Side-chain swaps in a nanobody against shikimate kinase

The target was shikimate kinase from Neisseriaceae.

Target sequence: MEHAERASSLLKLISHPHRLMILCLLAQSERNVTEIVNIIGINQTAVSNHLAKLRAKGVVDYTRYHRILQYRITSPEIFNLLEAMCQVYCATDREAKQ

Starting nanobody, numbered sequentially rather than by an antibody scheme: QVQLQESGGGLVQAGGSLRLSCAASGNIDKNAYMGWYRQAPGKEREFVAAITGSGNPVYADSVKGRFTISRDNAKNTVYLQMNSLKPEDTAVYYCASIIRWYWGQGTQVTVSS

Predicted structure:
């Protein structure tokens, strides 16, 4: 029961396409909000709200450098999940290029 | 192009320690994650640990308190200090830029009982 609830909570969190995109970007490197906004192309308030939801669930956190919040992934389960998903998407991208 | 070269694997008795190294050649983004995955025979590859250039580590629950990841940005090298090793830690350990496009060849770690 506990394992199913944890898995369900994580899946609900990443089912939003923008939150999934944010996690994919953060798995590559730490990023601040401006960098995420520029890449995803949604407004800063929306990005900040998604990051707040991720942080509330213990998936991301930040370090403050003056006025900049530099976000990073803190959940090891996310690295496993994103690696599995990247095998699908990254392999497709590689194969399409071939 | 980034190339990753692992070293430091070997045979060790349970309770022992090993230190893995991963030297990266090429330009690695200062903020990029580098880390370790492992794969035991007949099992799926699993995340072990990752660290950014700013020194913020993430560990799998199975290794917390026993493994320490560190990074020397001047040498472009990531280290995995593995203490209190158990037979279930036996695996090929892969250094990775965390998205799978850049992987090392792997280094074998065998922990005997």
């Amino acid at each position: 029961m506990e394992h199913a609830e944890r898995a369900s909570s994580l899946l609900k969190l990443i089912s939003h396409p923008h939150r999934l995109m944010i996690l994919c970007l953060l798995a590559q490197s730490e990023r601040n909000v401006t960098e995420i906004v520029n890449i995803i192309g949604i407004n800063q308030t929306a990005v900040s709200n998604h990051l707040a939801k991720l942080r509330a669930k213990g998936v991301v956190d930040y370090t403050r450098y003056h006025r900049i919040l530099q976000y990073r992934i803190t959940s090891p389960e996310i690295f496993n999940l994103l690696e599995a998903m990247c095998q699908v998407y990254c392999a497709t991208d590689r194969e399409a290029k071939q | 192009q980034v190339q990753l070269q692992e070293s430091g694997g070997g045979l060790v008795q349970a309770g022992g320690s090993l230190r893995l190294s991963c030297a990266a050649s090429g330009n690695i983004d200062k903020n990029a994650y580098m880390g370790w995955y492992r794969q035991a025979p007949g099992k799926e590859r699993e995340f072990v640990a990752a660290i950014t250039g700013s020194g913020n580590p993430v560990y799998a629950d199975s290794v917390k308190g026993r493994f320490t990841i560190s990074r020397d940005n001047a040498k472009n090298t990531v280290y995995l200090q593995m203490n209190s090793l158990k037979p279930e830690d036996t695996a090929v350990y892969y250094c990775a830029s965390i998205i799978r496009w850049y992987w090392g060849q792997g280094t074998q770690v065998t922990v005997s009982s």

All structures and outcomes described here were computed predictions of the binding interface, not measurements.

1. The first trial made the swap A32T in CDR1, where the binder's Ala32 only brushed the target's Gln28 and Ser29. Predicted affinity stayed level with that of the starting design, which remained the reference, meaning the best design so far. Threonine made the same glancing contacts, so its extra methyl and hydroxyl apparently found little to do.

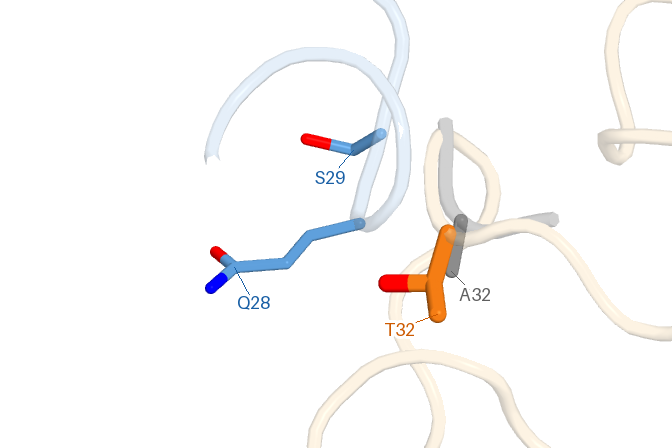
A32T beside target Gln28 and Ser29, with the old side chain in gray, the new one in orange and target residues in blue. Throughout, dashed lines are the polar contacts of just the one model drawn; a bond that most other predictions lack is treated as absent in the text.

2. D29E and Y33D were made together in CDR1. The binder's Asp29 had no steady contact, whereas Tyr33 packed against target Ala27, Ser29 and Phe79, hydrogen-bonded to the backbone of Ile73, and formed a backbone-to-backbone hydrogen bond with Gln28. The pair was predicted to be detrimental to binding and was dropped. No reliable pose emerged. Trading a well-packed ring for a short, charged side chain was the likelier cause, though neither swap was tested alone.

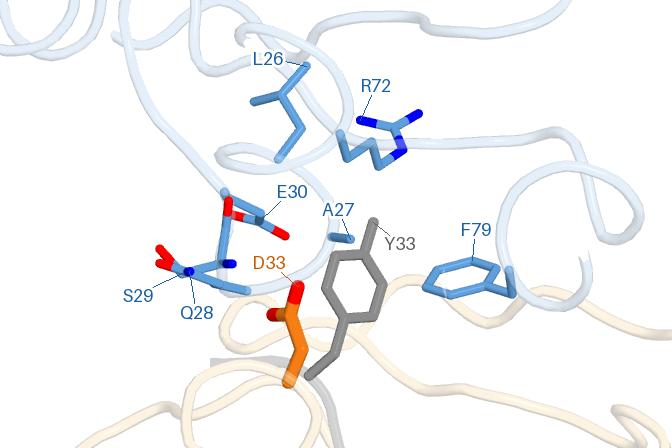
Y33D, overlaid on the reference pose, near target Ala27, Gln28, Ser29 and Phe79.

3. V58F enlarged a CDR2 residue that rested on the target's Thr74, Pro76 and Phe79. Modeling suggested that the binder lost affinity, so valine stayed. The variant could not be placed with confidence. Both side chains are hydrophobic, which pointed to shape: a phenyl ring probably needed more room than this spot offered.

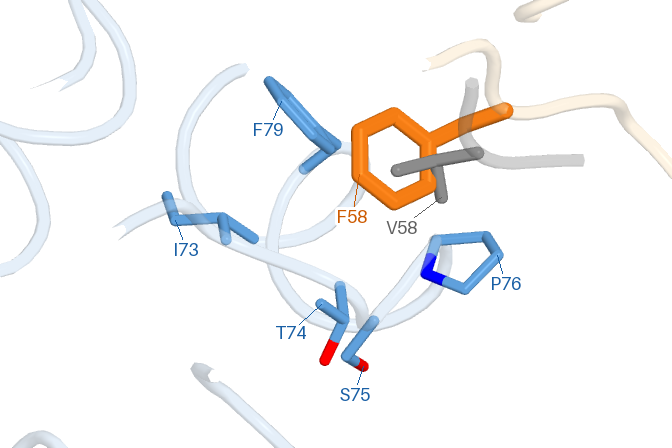
V58F beside target Thr74, Pro76 and Phe79.

4. Y33R, on its own, replaced the binder's ring lying against target Ala27, Ser29 and Phe79. This form was predicted to grip the target less tightly and was set aside. Its pose was uncertain. Arginine is long and can donate hydrogen bonds, but its charge is costly to bury, and it was probably a poor substitute for an aromatic ring on this partly nonpolar patch.

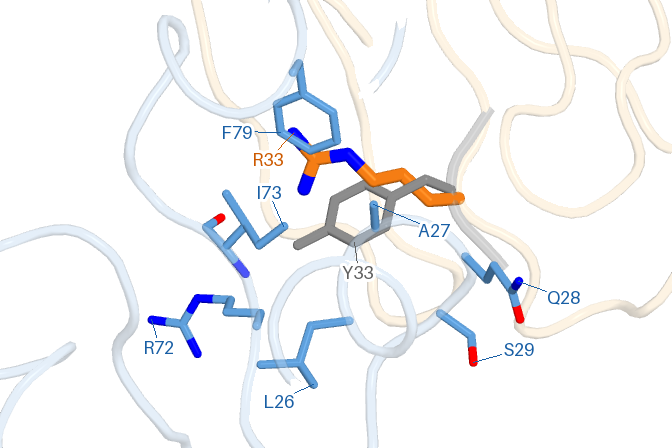
Y33R, overlaid on the reference pose, near target Ala27, Ser29, Ile73 and Phe79.

5. Y59S removed a CDR2 ring that only grazed the target's Pro76. The swap did essentially nothing to predicted binding, and the reference was unchanged. Serine grazed Pro76 too, suggesting that this tyrosine, unlike the binder's Tyr33, contributed little through its ring.

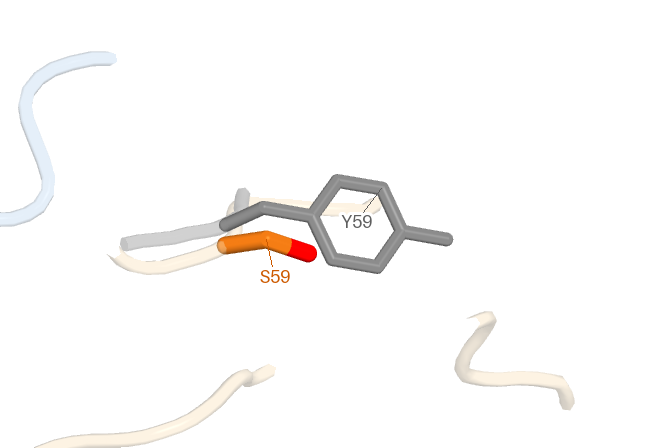
Y59S, with no target residue close enough to be drawn.

6. Y33E and S54E put acids in place of the binder's Tyr33, with its packing and hydrogen bonds, and CDR2's Ser54, which hydrogen-bonded to target Glu30. Predicted affinity fell, and neither swap was kept. The model gave no dependable pose. Either change could have been responsible, since one removed the ring and the other risked repelling Glu30.

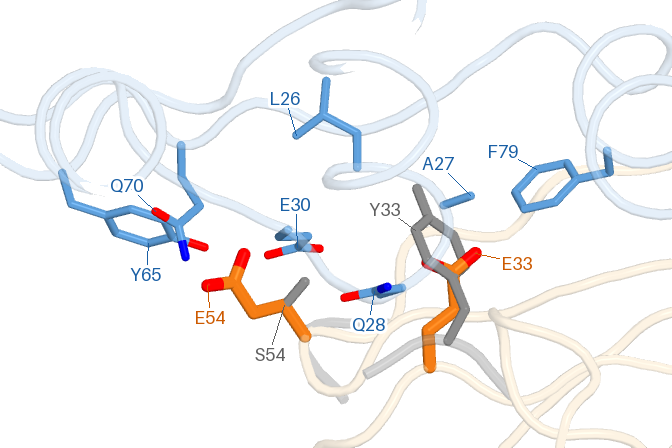
Y33E and S54E, overlaid on the reference pose, with target residues including Ala27, Glu30 and Phe79.

7. Y33K was paired with N56D. The binder's Tyr33 lay against target Phe79 and its neighbors, while Asn56 in CDR2 hydrogen-bonded to Glu30 and packed on Arg72. The combination was judged likely to harm binding and was discarded. Again the pose was unresolved. Aspartate cannot normally donate a hydrogen bond to a glutamate, but the lysine was also suspect, as every variant with a charge at position 33 had fared worse.

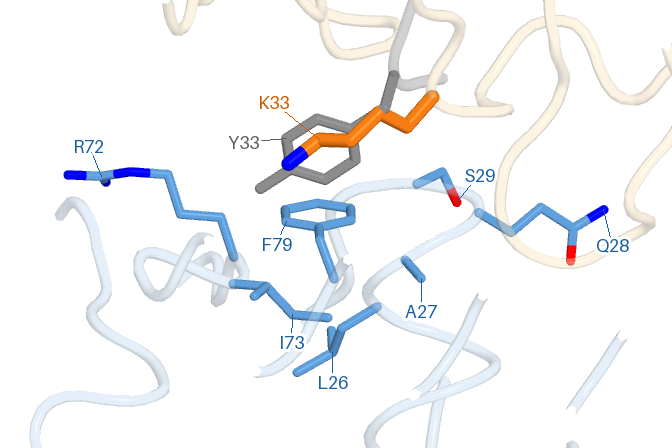
Y33K near target Ala27, Ser29, Ile73 and Phe79.

8. I98L reshaped a CDR3 side chain that packed on the target's Phe79. Modeling suggested that the binder gained affinity, and this variant became the reference. Leu98 still packed on Phe79, and the binder's Ala50 now did so as well. Leucine has the same size as isoleucine but branches one carbon farther out, which may have let the binder settle more closely around the target's ring.

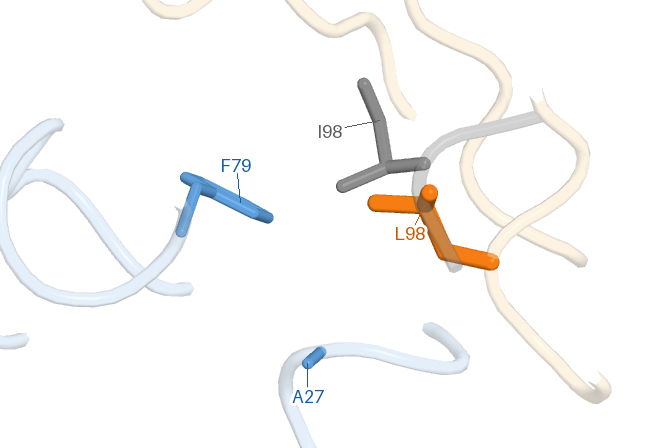
I98L beside target Ala27 and Phe79.

9. Y59R and I99T changed the binder's Tyr59, on the fringe of target Pro76, and CDR3's Ile99, which in the new reference packed on Gln28. This form was predicted to hold the target about as tightly and was not adopted. Arg59 remained peripheral, and Thr99 made only faint contact with Gln28. Unless the two effects canceled, the isoleucine's packing was worth little.

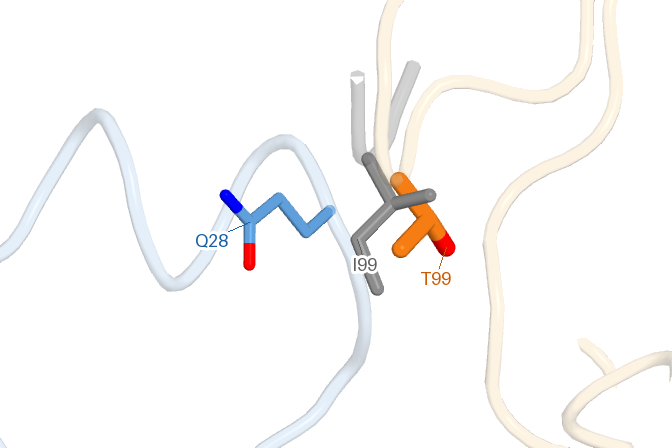
I99T beside target Gln28.

10. T52D was combined with I99F. The binder's Thr52, in CDR2, both hydrogen-bonded to and packed against target Glu30, and Ile99 leaned on Gln28. The pair reduced predicted binding and was dropped. Phe99 still packed on Gln28, but Asp52 placed a negative charge next to Glu30, and the binder's Asn56 lost its hydrogen bond to that residue. Repulsion was a plausible explanation, although a cost from the phenylalanine could not be excluded.

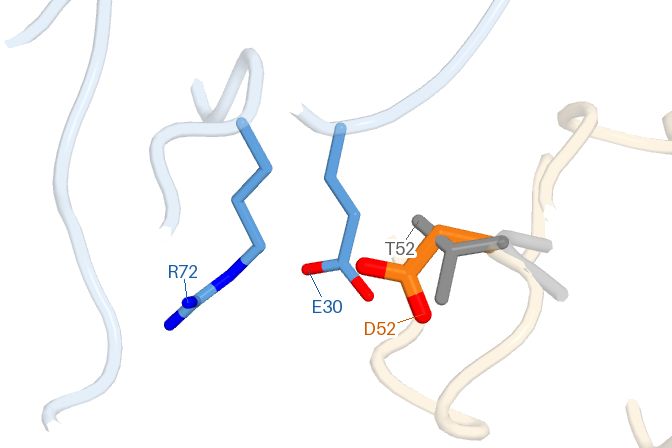
T52D beside target Glu30 and Arg72.

11. Y33R returned, now with I99Y. The binder's Tyr33 contacted target Ala27 through Ser29, Ile73 and Phe79, while Ile99 also touched Gln28. Predicted affinity fell sharply, and the reference stood. No credible pose was found. Arg33 had already been unfavorable alone, and a bulky Tyr99 may have added to the penalty, but their shares could not be separated.

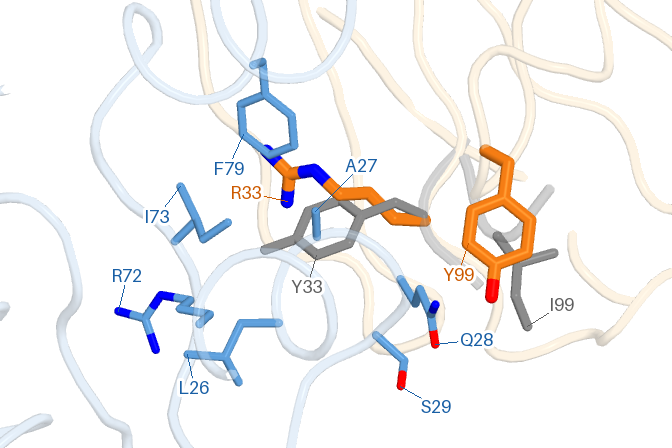
Y33R and I99Y, overlaid on the reference pose, near target Ala27, Gln28, Ser29 and Phe79.

12. L98M put a flexible, unbranched chain where the binder's leucine packed on target Phe79. The swap was predicted to be neutral for binding, so leucine stayed. Met98 touched Ala27, Gln28 and Phe79 only lightly. Like leucine, methionine lacks isoleucine's branch near the backbone, which might explain why it matched the reference despite looser contacts.

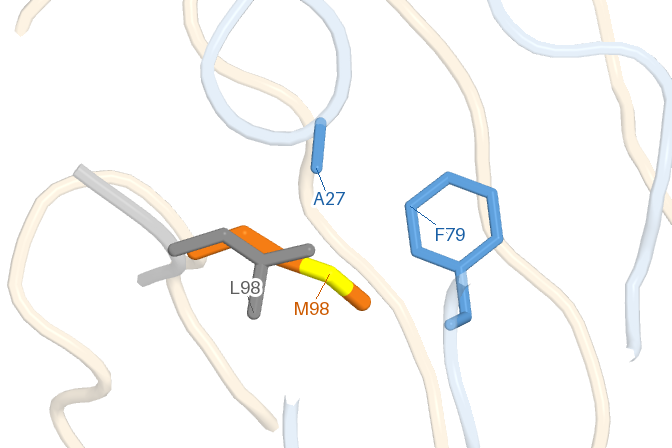
L98M beside target Ala27 and Phe79.

13. N56S shortened the binder residue that hydrogen-bonded to target Glu30 and packed on Arg72. Modeling suggested that the binder retained its affinity, and the swap was not carried forward. Ser56 lost the hydrogen bond and scarcely reached Arg72. Those contacts seemed dispensable, perhaps because the binder's Thr52 and Ser54 also served Glu30.

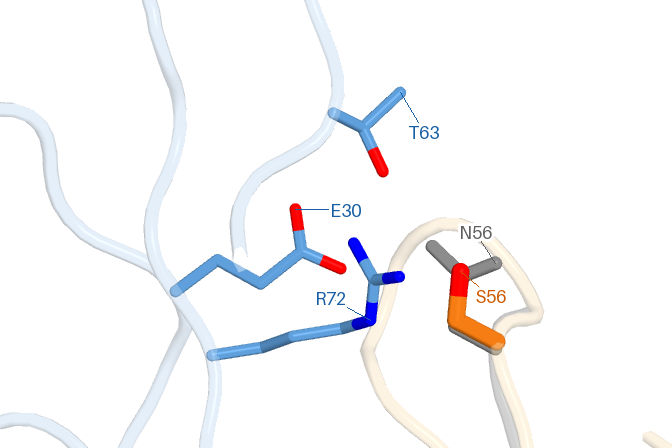
N56S near target Glu30, Thr63 and Arg72.

14. Y59S was tried again, this time with Leu98 in place, removing the ring that skimmed target Pro76. The predicted grip was about as tight as the reference's, and Tyr59 was retained. Serine stayed at the margin of Pro76, while the binder's Thr52 picked up packing on Arg72 without evident benefit. Position 59 again appeared tolerant.

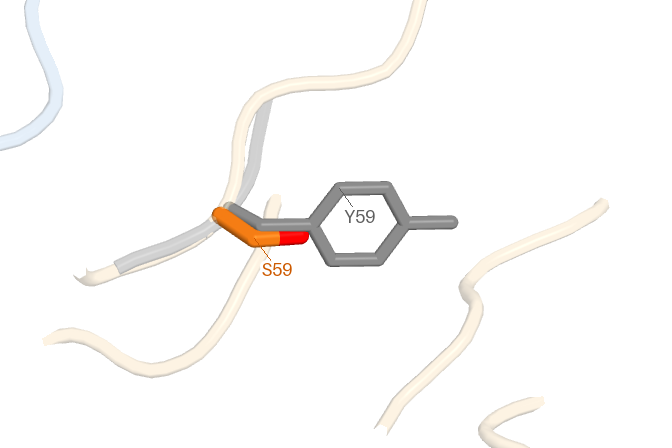
Y59S, with no target residue near enough to be shown.

15. I99G removed the CDR3 side chain that packed on target Gln28. The swap improved predicted binding and joined I98L in the reference. Gly99 itself hardly touched Ala27 and Gln28, but contacts shifted elsewhere. The binder's Tyr33 gained packing on target Leu26, Thr52 gained packing on Arg72, and Ser54 gained a hydrogen bond to Glu30 involving backbone, while Thr52 and Asn56 lost their hydrogen bonds to Glu30. Less bulk or a more flexible backbone may have let the binder reseat, although threonine's partial trimming had brought no gain alongside Y59R.

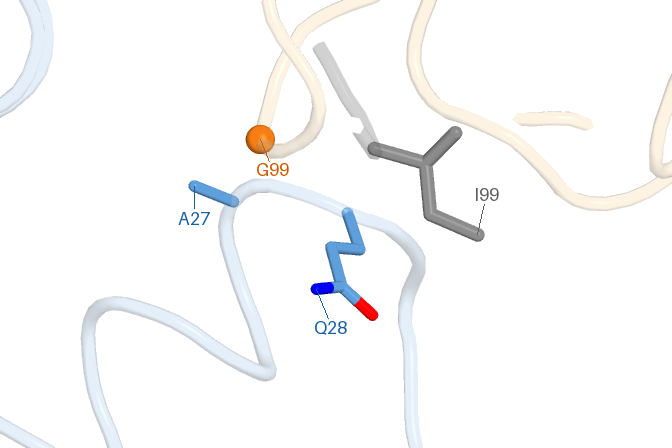
I99G beside target Ala27 and Gln28.

16. Y33W and T52S were made together. The binder's Tyr33 now packed along target Leu26 through Ser29 and on Phe79, with its hydrogen bonds to Gln28 and Ile73 intact, while Thr52 packed on Glu30 and Arg72. Predicted affinity rose greatly, and both swaps entered the reference. Trp33 hydrogen-bonded to the backbone of Leu26 instead of Ile73, keeping the Gln28 backbone bond and the packing on Ala27, Ser29 and Phe79. Ser52 and Asn56 both hydrogen-bonded to Glu30, and the binder's Phe47 gained packing on target Asn80. The Ala50 contact with Phe79 and the backbone bond between Ser54 and Glu30 disappeared. Tryptophan's broad ring and NH donor probably suited the patch, and the smaller serine may have approached Glu30 more easily, but neither could be credited alone.

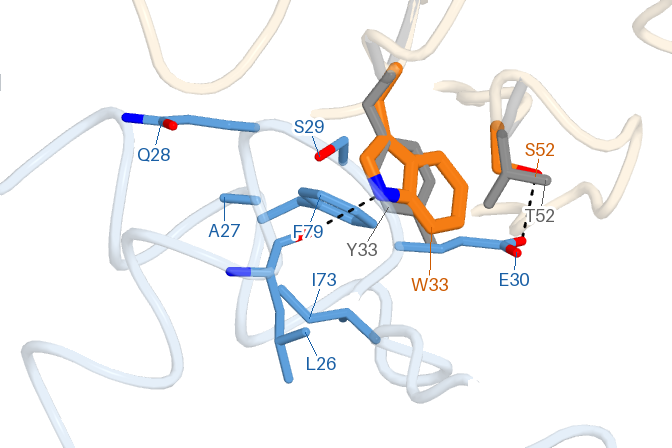
Y33W and T52S among target Leu26, Ala27, Gln28, Ser29, Glu30, Ile73 and Phe79.

17. S54N replaced the binder's hydroxyl that hydrogen-bonded to target Glu30 with an amide. The swap was expected to be neutral for binding, and serine was kept. Asn54 packed against Glu30 without the hydrogen bond, suggesting that this bond was not essential with Ser52 and Asn56 nearby.

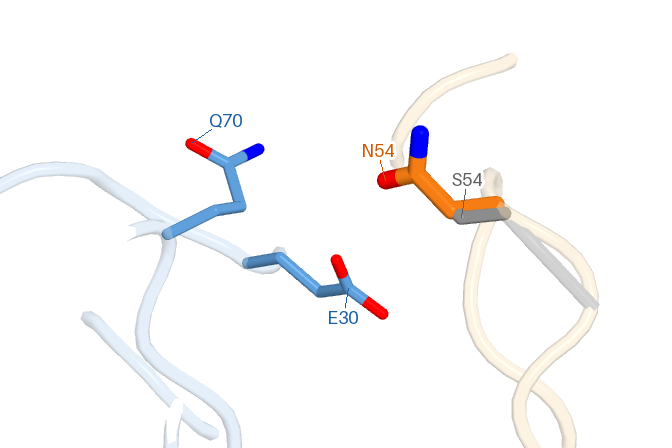
S54N near target Glu30 and Gln70.

The best design overall was that of trial 16, carrying Y33W, T52S, I98L and I99G. It was predicted to bind far better than the starting nanobody, with a confidently modeled interface.

Final sequence: QVQLQESGGGLVQAGGSLRLSCAASGNIDKNAWMGWYRQAPGKEREFVAAISGSGNPVYADSVKGRFTISRDNAKNTVYLQMNSLKPEDTAVYYCASLGRWYWGQGTQVTVSS

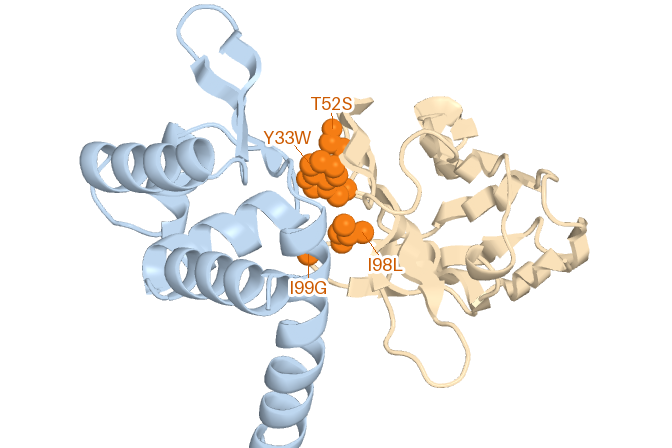
The final complex, with the target in pale blue, the binder in pale orange and side chains that differ from the start as orange spheres.

The predictions favored a binder that surrounded the target's helical Phe79 with well-fitted nonpolar side chains: Trp33, Phe47, Val58 and Leu98. Position 33 did best with an aromatic ring able to hydrogen-bond to the target's backbone, position 58 preferred compact valine to phenylalanine, and position 98 preferred leucine, or equally methionine, to isoleucine. At position 99, glycine was favored.

The target's Glu30, in a loop, suited small, uncharged hydrogen-bond donors at binder positions 52, 54 and 56, though the bonds from 54 and 56 could each be spared. The binder's Tyr37, Trp101 and Trp103 packed on the helix around target Glu83, which also formed a salt bridge with the binder's Arg45. These residues were never varied, nor was the binder's Asp61, which remained near the like-charged target Glu77.

Changes at binder positions 32 and 59 made little difference. The predictions argued against a charge at 33 and a bulky ring at 58 and, less certainly because those swaps came in pairs, against acids near target Glu30 and aromatic side chains at 99.